Shaping a nanobody against a DUF3263 protein

A phenylalanine sat on one of the target's helices, an oily ring in a site otherwise rich in charged and polar side chains. The target was a DUF3263 domain-containing protein from Actinomycetes, possibly just one domain of it, and the binder was a nanobody. The structures here were modelled, so every effect on binding is a prediction, not a measurement.

Target sequence: MEHIPAPRDGDEPAPPAAAEPALSEREQQILAFEQKWWKHAGAKEQAIRDTFELSSTRYYQLLNALLDNPAALAHDPVLVGRLRRLRSTRARTRRR

Starting nanobody: QVQLVESGGGLVQAGDSLRLACAASGIVFSLPTIGWFRQAPGKEREYIARINWNGDKTYYADSVKGRYTISRDNAKNTAYLQMNSLKPEDTANYYCAAAGAQARSTAPERYKYWGQGTQVTVSS

A model of the two together, with the target as the first chain:
Amino acid sequence: MEHIPAPRDGDEPAPPAAAEPALSEREQQILAFEQKWWKHAGAKEQAIRDTFELSSTRYYQLLNALLDNPAALAHDPVLVGRLRRLRSTRARTRRR
Amino acid sequence: QVQLVESGGGLVQAGDSLRLACAASGIVFSLPTIGWFRQAPGKEREYIARINWNGDKTYYADSVKGRYTISRDNAKNTAYLQMNSLKPEDTANYYCAAAGAQARSTAPERYKYWGQGTQVTVSS
């Protein structure tokens, strides 16, 4: 049962006992990685391989799933919001 | 091109403290795991410490635990090794090394980039 008791007078709320949906370390690293600006697409692709040991295809599959995770939005709302809008723009362009 | 440059080595007496710095430039990946290693003459390279990508987890070899502290300042692309209570046995060439964010190993083979080293000599 996921019941969070109301805070007592003067206390801060306890962390939820079932905070299991927190981002994994790799998911946090992906968000931090997306904060970087890349001059060329090739530089980003190389950095993905060096940082994560992932192909670009697998990296972007993980990023796409991460952007739909509410914990990612909670972790960095500005970044995730921006990335969701960018994804939406690209999807509309590809449908044309 | 990737460069790691160590600094802060020198000659000190037993019991002294010394702080090494590892300045990184040109790194292709943005989130390196940073390790420190040392090599005394005629010996194999020895793992000392490593620090994860955001600095919230640190790890130490038993030989230095409690005496050395690793830290990093990502805004400056620099990692540090604070060495306290130095002993003559700590005399070595000290290297910093970088690996991907996922690296969790003490093995030198997992580290892609290496500095040229800085000498630390501890006299008795």
């Amino acid at each position: 049962m996921e019941h969070i008791p109301a805070p007592r007078d003067g206390d801060e709320p306890a962390p939820p006992a079932a905070a299991e949906p927190a981002l994994s370390e790799r998911e946090q690293q992906i968000l931090a990685f997306e904060q970087k600006w890349w001059k060329h697409a090739g530089a980003k692709e190389q950095a993905i391989r060096d940082t994560f040991e992932l192909s670009s295809t697998r990296y972007y599959q993980l990023l796409n799933a991460l952007l739909d995770n509410p914990a990612a939005l909670a972790h960095d709302p500005v970044l995730v919001g921006r990335l969701r809008r960018l994804r939406s723009t690209r999807a509309r362009t590809r449908r044309r | 091109q990737v460069q790691l440059v160590e600094s802060g080595g020198g000659l000190v007496q037993a019991g002294d403290s010394l702080r090494l710095a590892c300045a990184a430039s040109g790194i292709v990946f943005s989130l390196p795991t940073i390790g420190w290693f040392r090599q005394a003459p005629g010996k194999e390279r020895e793992y000392i410490a490593r620090i994860n990508w955001n600095g919230d987890k640190t790890y130490y070899a038993d030989s230095v635990k409690g005496r050395y502290t690793i830290s990093r300042d990502n805004a400056k692309n620099t990692a540090y090794l604070q060495m306290n209570s130095l002993k003559p046995e700590d005399t070595a060439n000290y290297y910093c090394a970088a690996a991907g964010a996922q690296a969790r190993s003490t093995a030198p083979e997992r580290y892609k980039y290496w500095g040229q080293g800085t000498q630390v000599t501890v006299s008795s």

Residues are numbered sequentially along each chain, not by an antibody scheme. That phenylalanine was the target's Phe33, and the nanobody's first binding loop, CDR1, lay against it, while CDR2 and CDR3 both reached the target's Glu25. Each design made one or two swaps in the template, meaning the best nanobody so far, and was compared with it.

Design 1. The swap p.Ala99Gly removed a methyl group from CDR3, at a position with no steady target contact. The design was predicted to bind worse, and it had no reliable docked position. Glycine frees the backbone and may have loosened the loop.

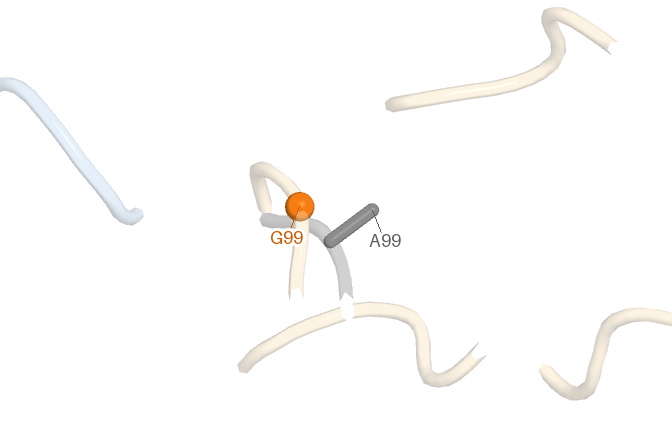
The p.Ala99Gly swap, with no target residue near enough to draw; close-ups show old side chains in gray, new ones in orange and target residues in blue. The close-ups each come from a single predicted structure, whose polar contacts are dashed; the text counts only contacts that most of the models share.

Design 2. In p.Ala99Gly/p.Thr106Ser, two CDR3 residues were trimmed, neither of which had touched the target consistently. Predicted binding was far worse, again without a trustworthy placement. Both swaps allow more backbone freedom, though lost contacts could not explain the result.

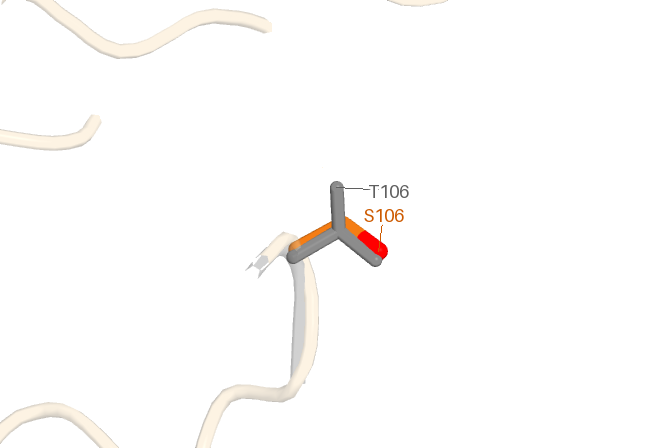
The p.Thr106Ser swap, overlaid on the earlier pose, with no target residue close enough to show.

Design 3. Next came p.Leu31Phe/p.Gln102Arg. In CDR1, Leu31 had nestled among the target's Gln29, Ala32, Phe33 and Thr51, while Gln102 in CDR3 had leaned on the target's Arg26 and hydrogen-bonded to its Gln29. This pair was predicted to bind far worse, with no convincing complex. The ring may have crowded leucine's niche, or the new arginine may have repelled Arg26.

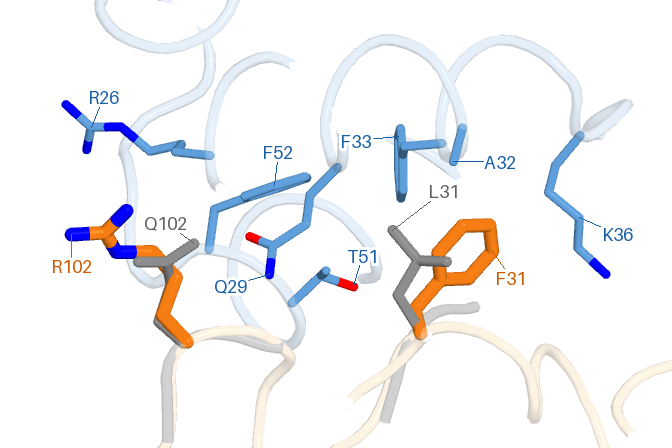
The p.Leu31Phe/p.Gln102Arg swaps, overlaid on the earlier pose, near target Arg26, Gln29, Ala32, Phe33 and Thr51.

Design 4. With p.Ala103Leu, a larger greasy side chain replaced a CDR3 alanine that had no lasting hold on the target. The design was predicted to bind far worse. It could not be placed with confidence, and the contacts offered no explanation.

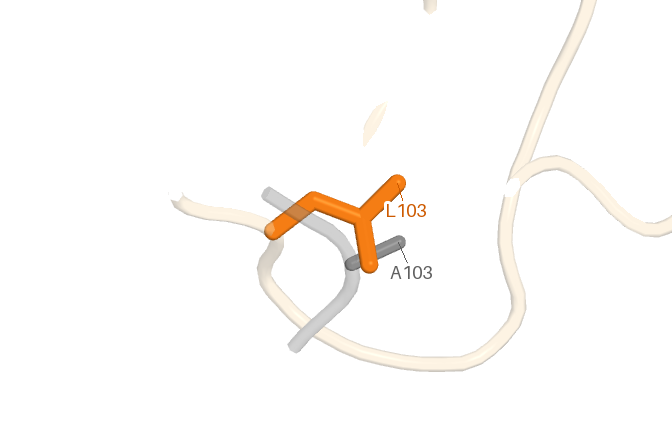
The p.Ala103Leu swap, with no target residue in drawing range.

Design 5. Both swaps in p.Phe29Gln/p.Leu31Met fell in CDR1. Phe29 had rested on the target's Asp50 and Thr51, and Leu31 had filled the niche beside its Phe33. The prediction was for far worse binding, with no dependable pose. Trading two shapely hydrophobic side chains for flexible ones plausibly weakened the packing, but their separate effects were unknown.

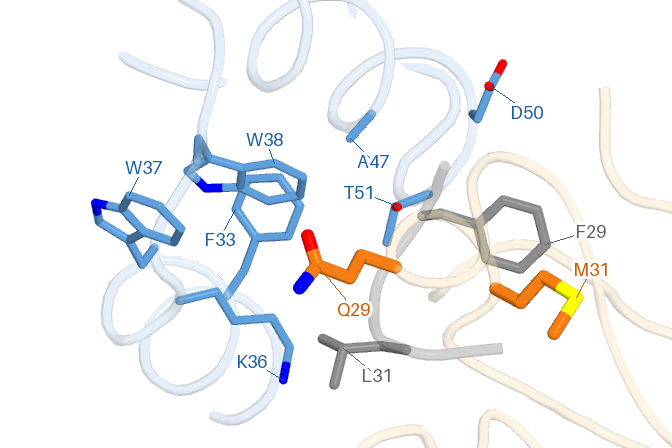
The p.Phe29Gln/p.Leu31Met swaps near target Phe33, Lys36, Ala47, Asp50 and Thr51.

Design 6. The swap p.Ala101Pro altered a CDR3 residue that touched the target's Gln29 and used its backbone to hydrogen-bond with both Gln29 and the backbone of the target's Thr51. It was predicted to bind far worse, and no clear docking emerged. Proline lacks an amide hydrogen and restricts the chain, so it probably disrupted that close backbone fit.

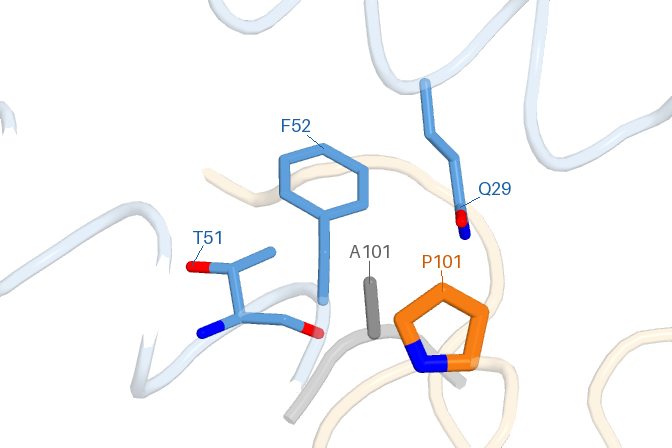
The p.Ala101Pro swap beside target Gln29, Thr51 and Phe52.

Design 7. In p.Pro32Ala/p.Ala99Gly, a CDR1 proline and a CDR3 alanine changed together, neither having had steady target contact. This design was predicted to bind better and became the template. The new residues made no steady contact either, but the nanobody shifted. Its Val28 gained packing against the target's Lys36 and Trp38, and its Tyr113 hydrogen-bonded to the target's Asp50, while its Phe29 and Ser30 lost their contacts. Removing proline may have let CDR1 reseat. Gly99 alone had fared worse and Ala32 was never tried alone, so the gain belonged to the pair.

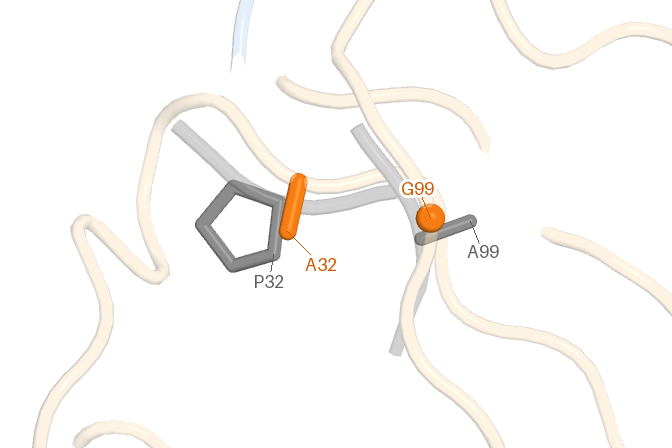
The p.Pro32Ala/p.Ala99Gly swaps, with no target residue near enough to appear.

Design 8. Here p.Leu31Phe was tried alone, replacing the leucine that still lay among the target's Gln29, Ala32, Phe33 and Thr51. Binding was predicted to be far worse. The ring kept three of those neighbors but lost Gln29, as did the nanobody's Ala101 and Gln102. New contacts from CDR2 to the target's Glu25 and Ala32 did not compensate. The larger side chain seemed to pry CDR3 away from Gln29.

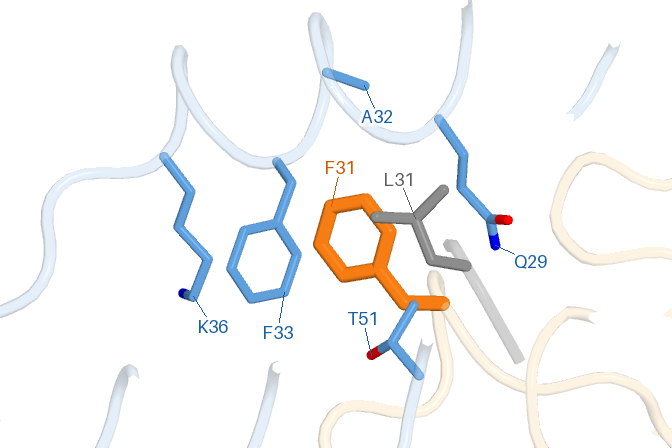
The p.Leu31Phe swap among target Gln29, Ala32, Phe33, Lys36 and Thr51.

Design 9. The swap p.Ala103Leu returned, now on the template carrying Ala32 and Gly99, where Ala103 still had no steady target contact. This time the design was predicted to bind better, and it became the template. Leu103 gained no steady contact, and the nanobody's Arg110 lost its salt bridge to the target's Glu53, so the contacts did not explain the gain. Leucine may have supported a loop shape available only after the earlier swaps.

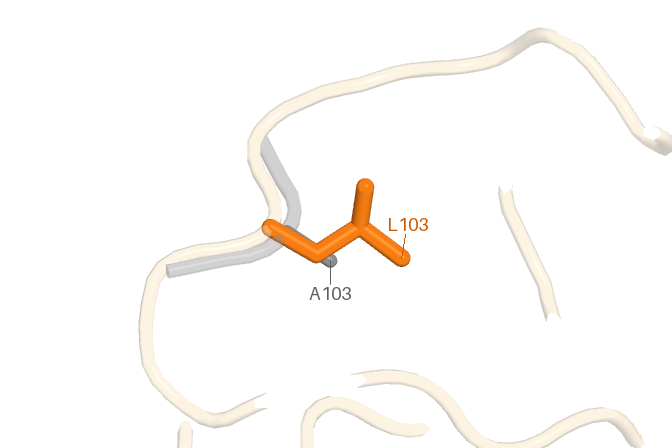
The p.Ala103Leu swap, with the old binder overlaid on the new pose and no target residue close enough to draw.

Design 10. In p.Asn52Arg/p.Gln102Tyr, the outgoing CDR2 asparagine had only grazed the target's Glu25, and the CDR3 glutamine had rested on its Arg26. The pair was predicted to bind far worse. Yet Arg52 formed a salt bridge with Glu25, and Tyr102 packed against Arg26 and hydrogen-bonded to it. These attractive contacts did not account for the loss. Crowding was possible, since the nanobody's Trp53 and Arg104 already engaged Glu25.

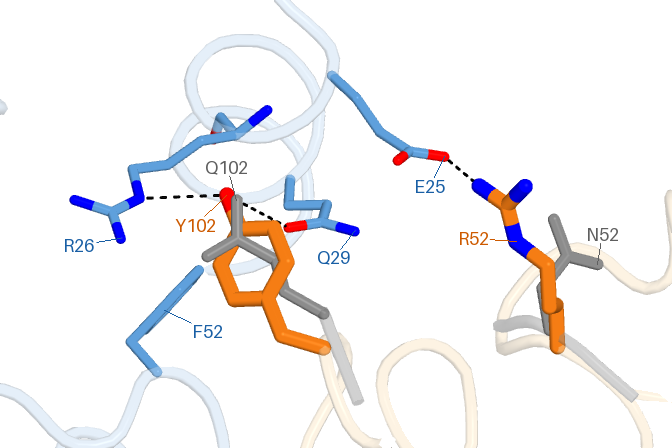
The p.Asn52Arg/p.Gln102Tyr swaps near target Glu25, Arg26, Gln29 and Phe52.

Design 11. The swap p.Ala101Ile enlarged the residue that touched the target's Gln29 and paired backbones with its Thr51. Far worse binding was predicted. Isoleucine kept those contacts and added packing on the target's Thr51 and Phe52. However, the nanobody's Leu31 lost Gln29 and Thr51, and its Trp53 lost a hydrogen bond to the target's Glu25. The branched side chain probably acted as a wedge.

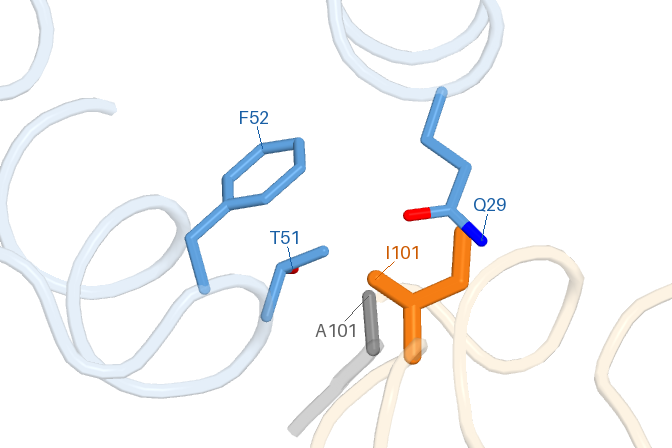
The p.Ala101Ile swap against target Gln29, Thr51 and Phe52.

Design 12. With p.Arg104Asn/p.Ser105Pro, CDR3 gave up an arginine salt-bridged to the target's Glu25 and a serine that brushed its Asp9 and Asp11. The design was predicted to bind far worse. Neither replacement held the target, despite a little new packing elsewhere. The lost charge pair was a likely cause, though proline could also have distorted the loop.

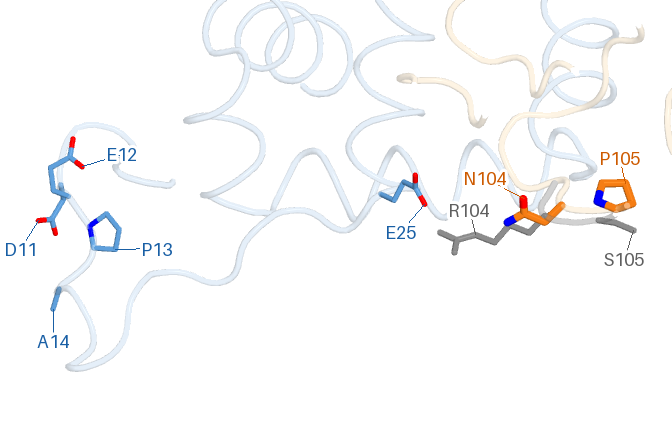
The p.Arg104Asn/p.Ser105Pro swaps near target Asp11, Glu12, Pro13, Ala14 and Glu25.

Design 13. The swaps p.Leu31Glu/p.Arg104Lys changed the leucine beside the target's Phe33 and the arginine paired with its Glu25. Predicted binding was far worse, and no credible pose remained. Burying a carboxylate in a greasy niche was probably costly. Lysine kept the positive charge but not arginine's shape, and it could have contributed too.

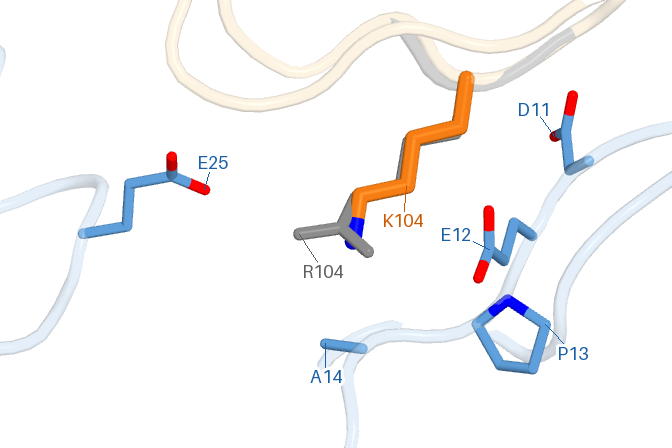
The p.Arg104Lys swap, overlaid on the earlier pose, near target Asp11, Glu12, Pro13, Ala14 and Glu25.

Design 14. In p.Ala101Ser/p.Thr106Arg, the alanine had sat against the target's Gln29 and Thr51, while the threonine had skimmed its Asp9 and Gly10. This design was predicted to bind about as well as the template, which stayed in place. Ser101 kept alanine's contacts and added hydrogen bonds to Gln29 and the Thr51 backbone, whereas Arg106 found no steady partner. Serine was apparently small enough to fit, though its new bonds may only have repaid the water it shed.

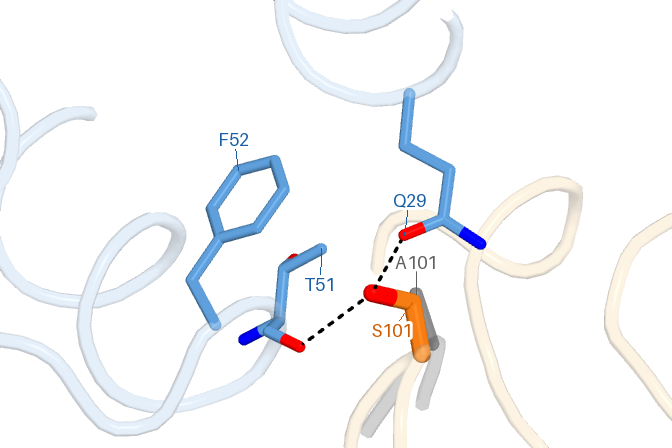
The p.Ala101Ser swap beside target Gln29, Thr51 and Phe52.

Design 15. Next was p.Trp53Tyr/p.Gly99Asp. The CDR2 tryptophan had covered the target's Glu25 and Gln29 and hydrogen-bonded to Glu25, while Gly99 in CDR3 had lain just within reach of the target's Asp50. The pair was predicted to bind far worse and had no reliable placement. Tyrosine may have covered the helix poorly, or the new aspartate may have been repelled by Asp50.

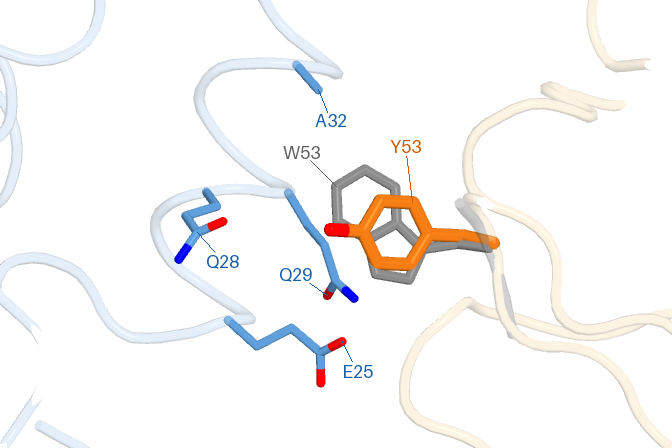
The p.Trp53Tyr swap, overlaid on the earlier pose, near target Glu25, Gln28, Gln29 and Ala32.

Design 16. The swap p.Tyr59Arg replaced a CDR2 tyrosine that leaned on the target's Glu12. Predicted binding was essentially unchanged, so the template was kept. Arginine preserved the packing and added a salt bridge to Glu12. On a presumably mobile, water-exposed target loop, that charge pair may have been worth little.

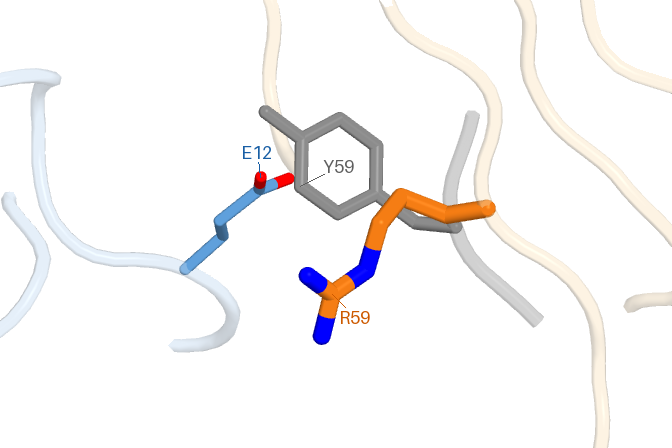
The p.Tyr59Arg swap next to target Glu12.

Design 17. In p.Tyr59Met/p.Lys112Phe, the same tyrosine on the target's Glu12 was exchanged along with a CDR3 lysine salt-bridged to the target's Asp50. The design was predicted to bind worse. Met59 lost touch with the target, and Phe112 lay against Asp50 without balancing its charge. The pose shifted, restoring the bridge from the nanobody's Arg110 to the target's Glu53. Either lost interaction could have caused the decline.

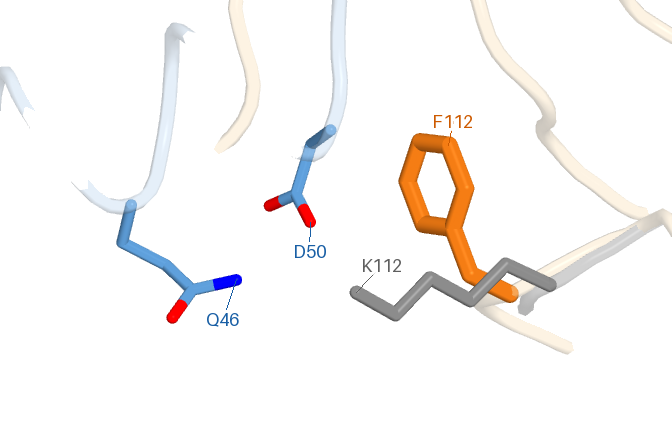
The p.Lys112Phe swap near target Gln46 and Asp50.

The best nanobody overall was design 9, which carried p.Pro32Ala/p.Ala99Gly/p.Ala103Leu. It was predicted to bind far better than the starting sequence, although its modelled interface was only moderately confident.

Final nanobody: QVQLVESGGGLVQAGDSLRLACAASGIVFSLATIGWFRQAPGKEREYIARINWNGDKTYYADSVKGRYTISRDNAKNTAYLQMNSLKPEDTANYYCAAGGAQLRSTAPERYKYWGQGTQVTVSS

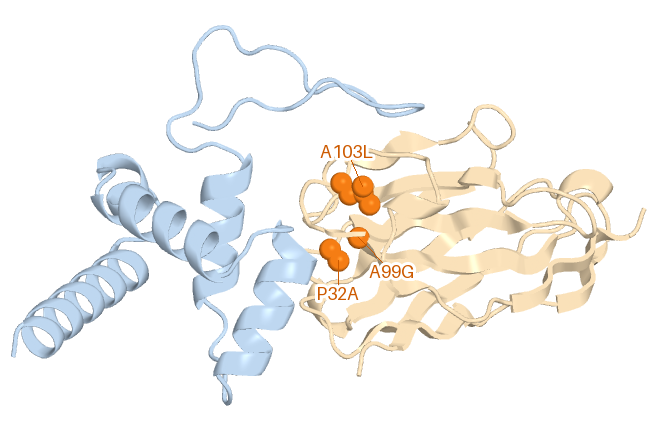
The final complex, with the target in pale blue, the nanobody in pale orange and side chains that differ from the start as orange spheres.

The predictions favored keeping the direct contacts and adjusting the loops behind them. None of the three retained swaps gripped the target, and two had fared worse when made alone in the starting sequence.

Around the target's Phe33, they favored compact hydrophobic side chains: Leu31 in its niche, and Val28 reaching toward the target's Lys36 and Trp38. Binder position 101 suited a small residue, alanine or perhaps serine, whose backbone could pair with the target's Thr51. The target's Glu25 was best served by Trp53 and Arg104, its Arg26 by Gln102, and its Asp50 by Lys112 and Tyr113, although none of those five was tested by a lone swap. Binder position 59 accepted tyrosine or arginine against the target's Glu12.

The predictions argued against an aromatic ring at binder position 31, and against proline or branched bulk at 101. Less directly, they discouraged acids at 31 and 99, and giving up the positive charges at 104 and 112. Extra hydrogen bonds and salt bridges did not by themselves improve predicted binding, which seemed to depend more on letting all three loops sit against the target together.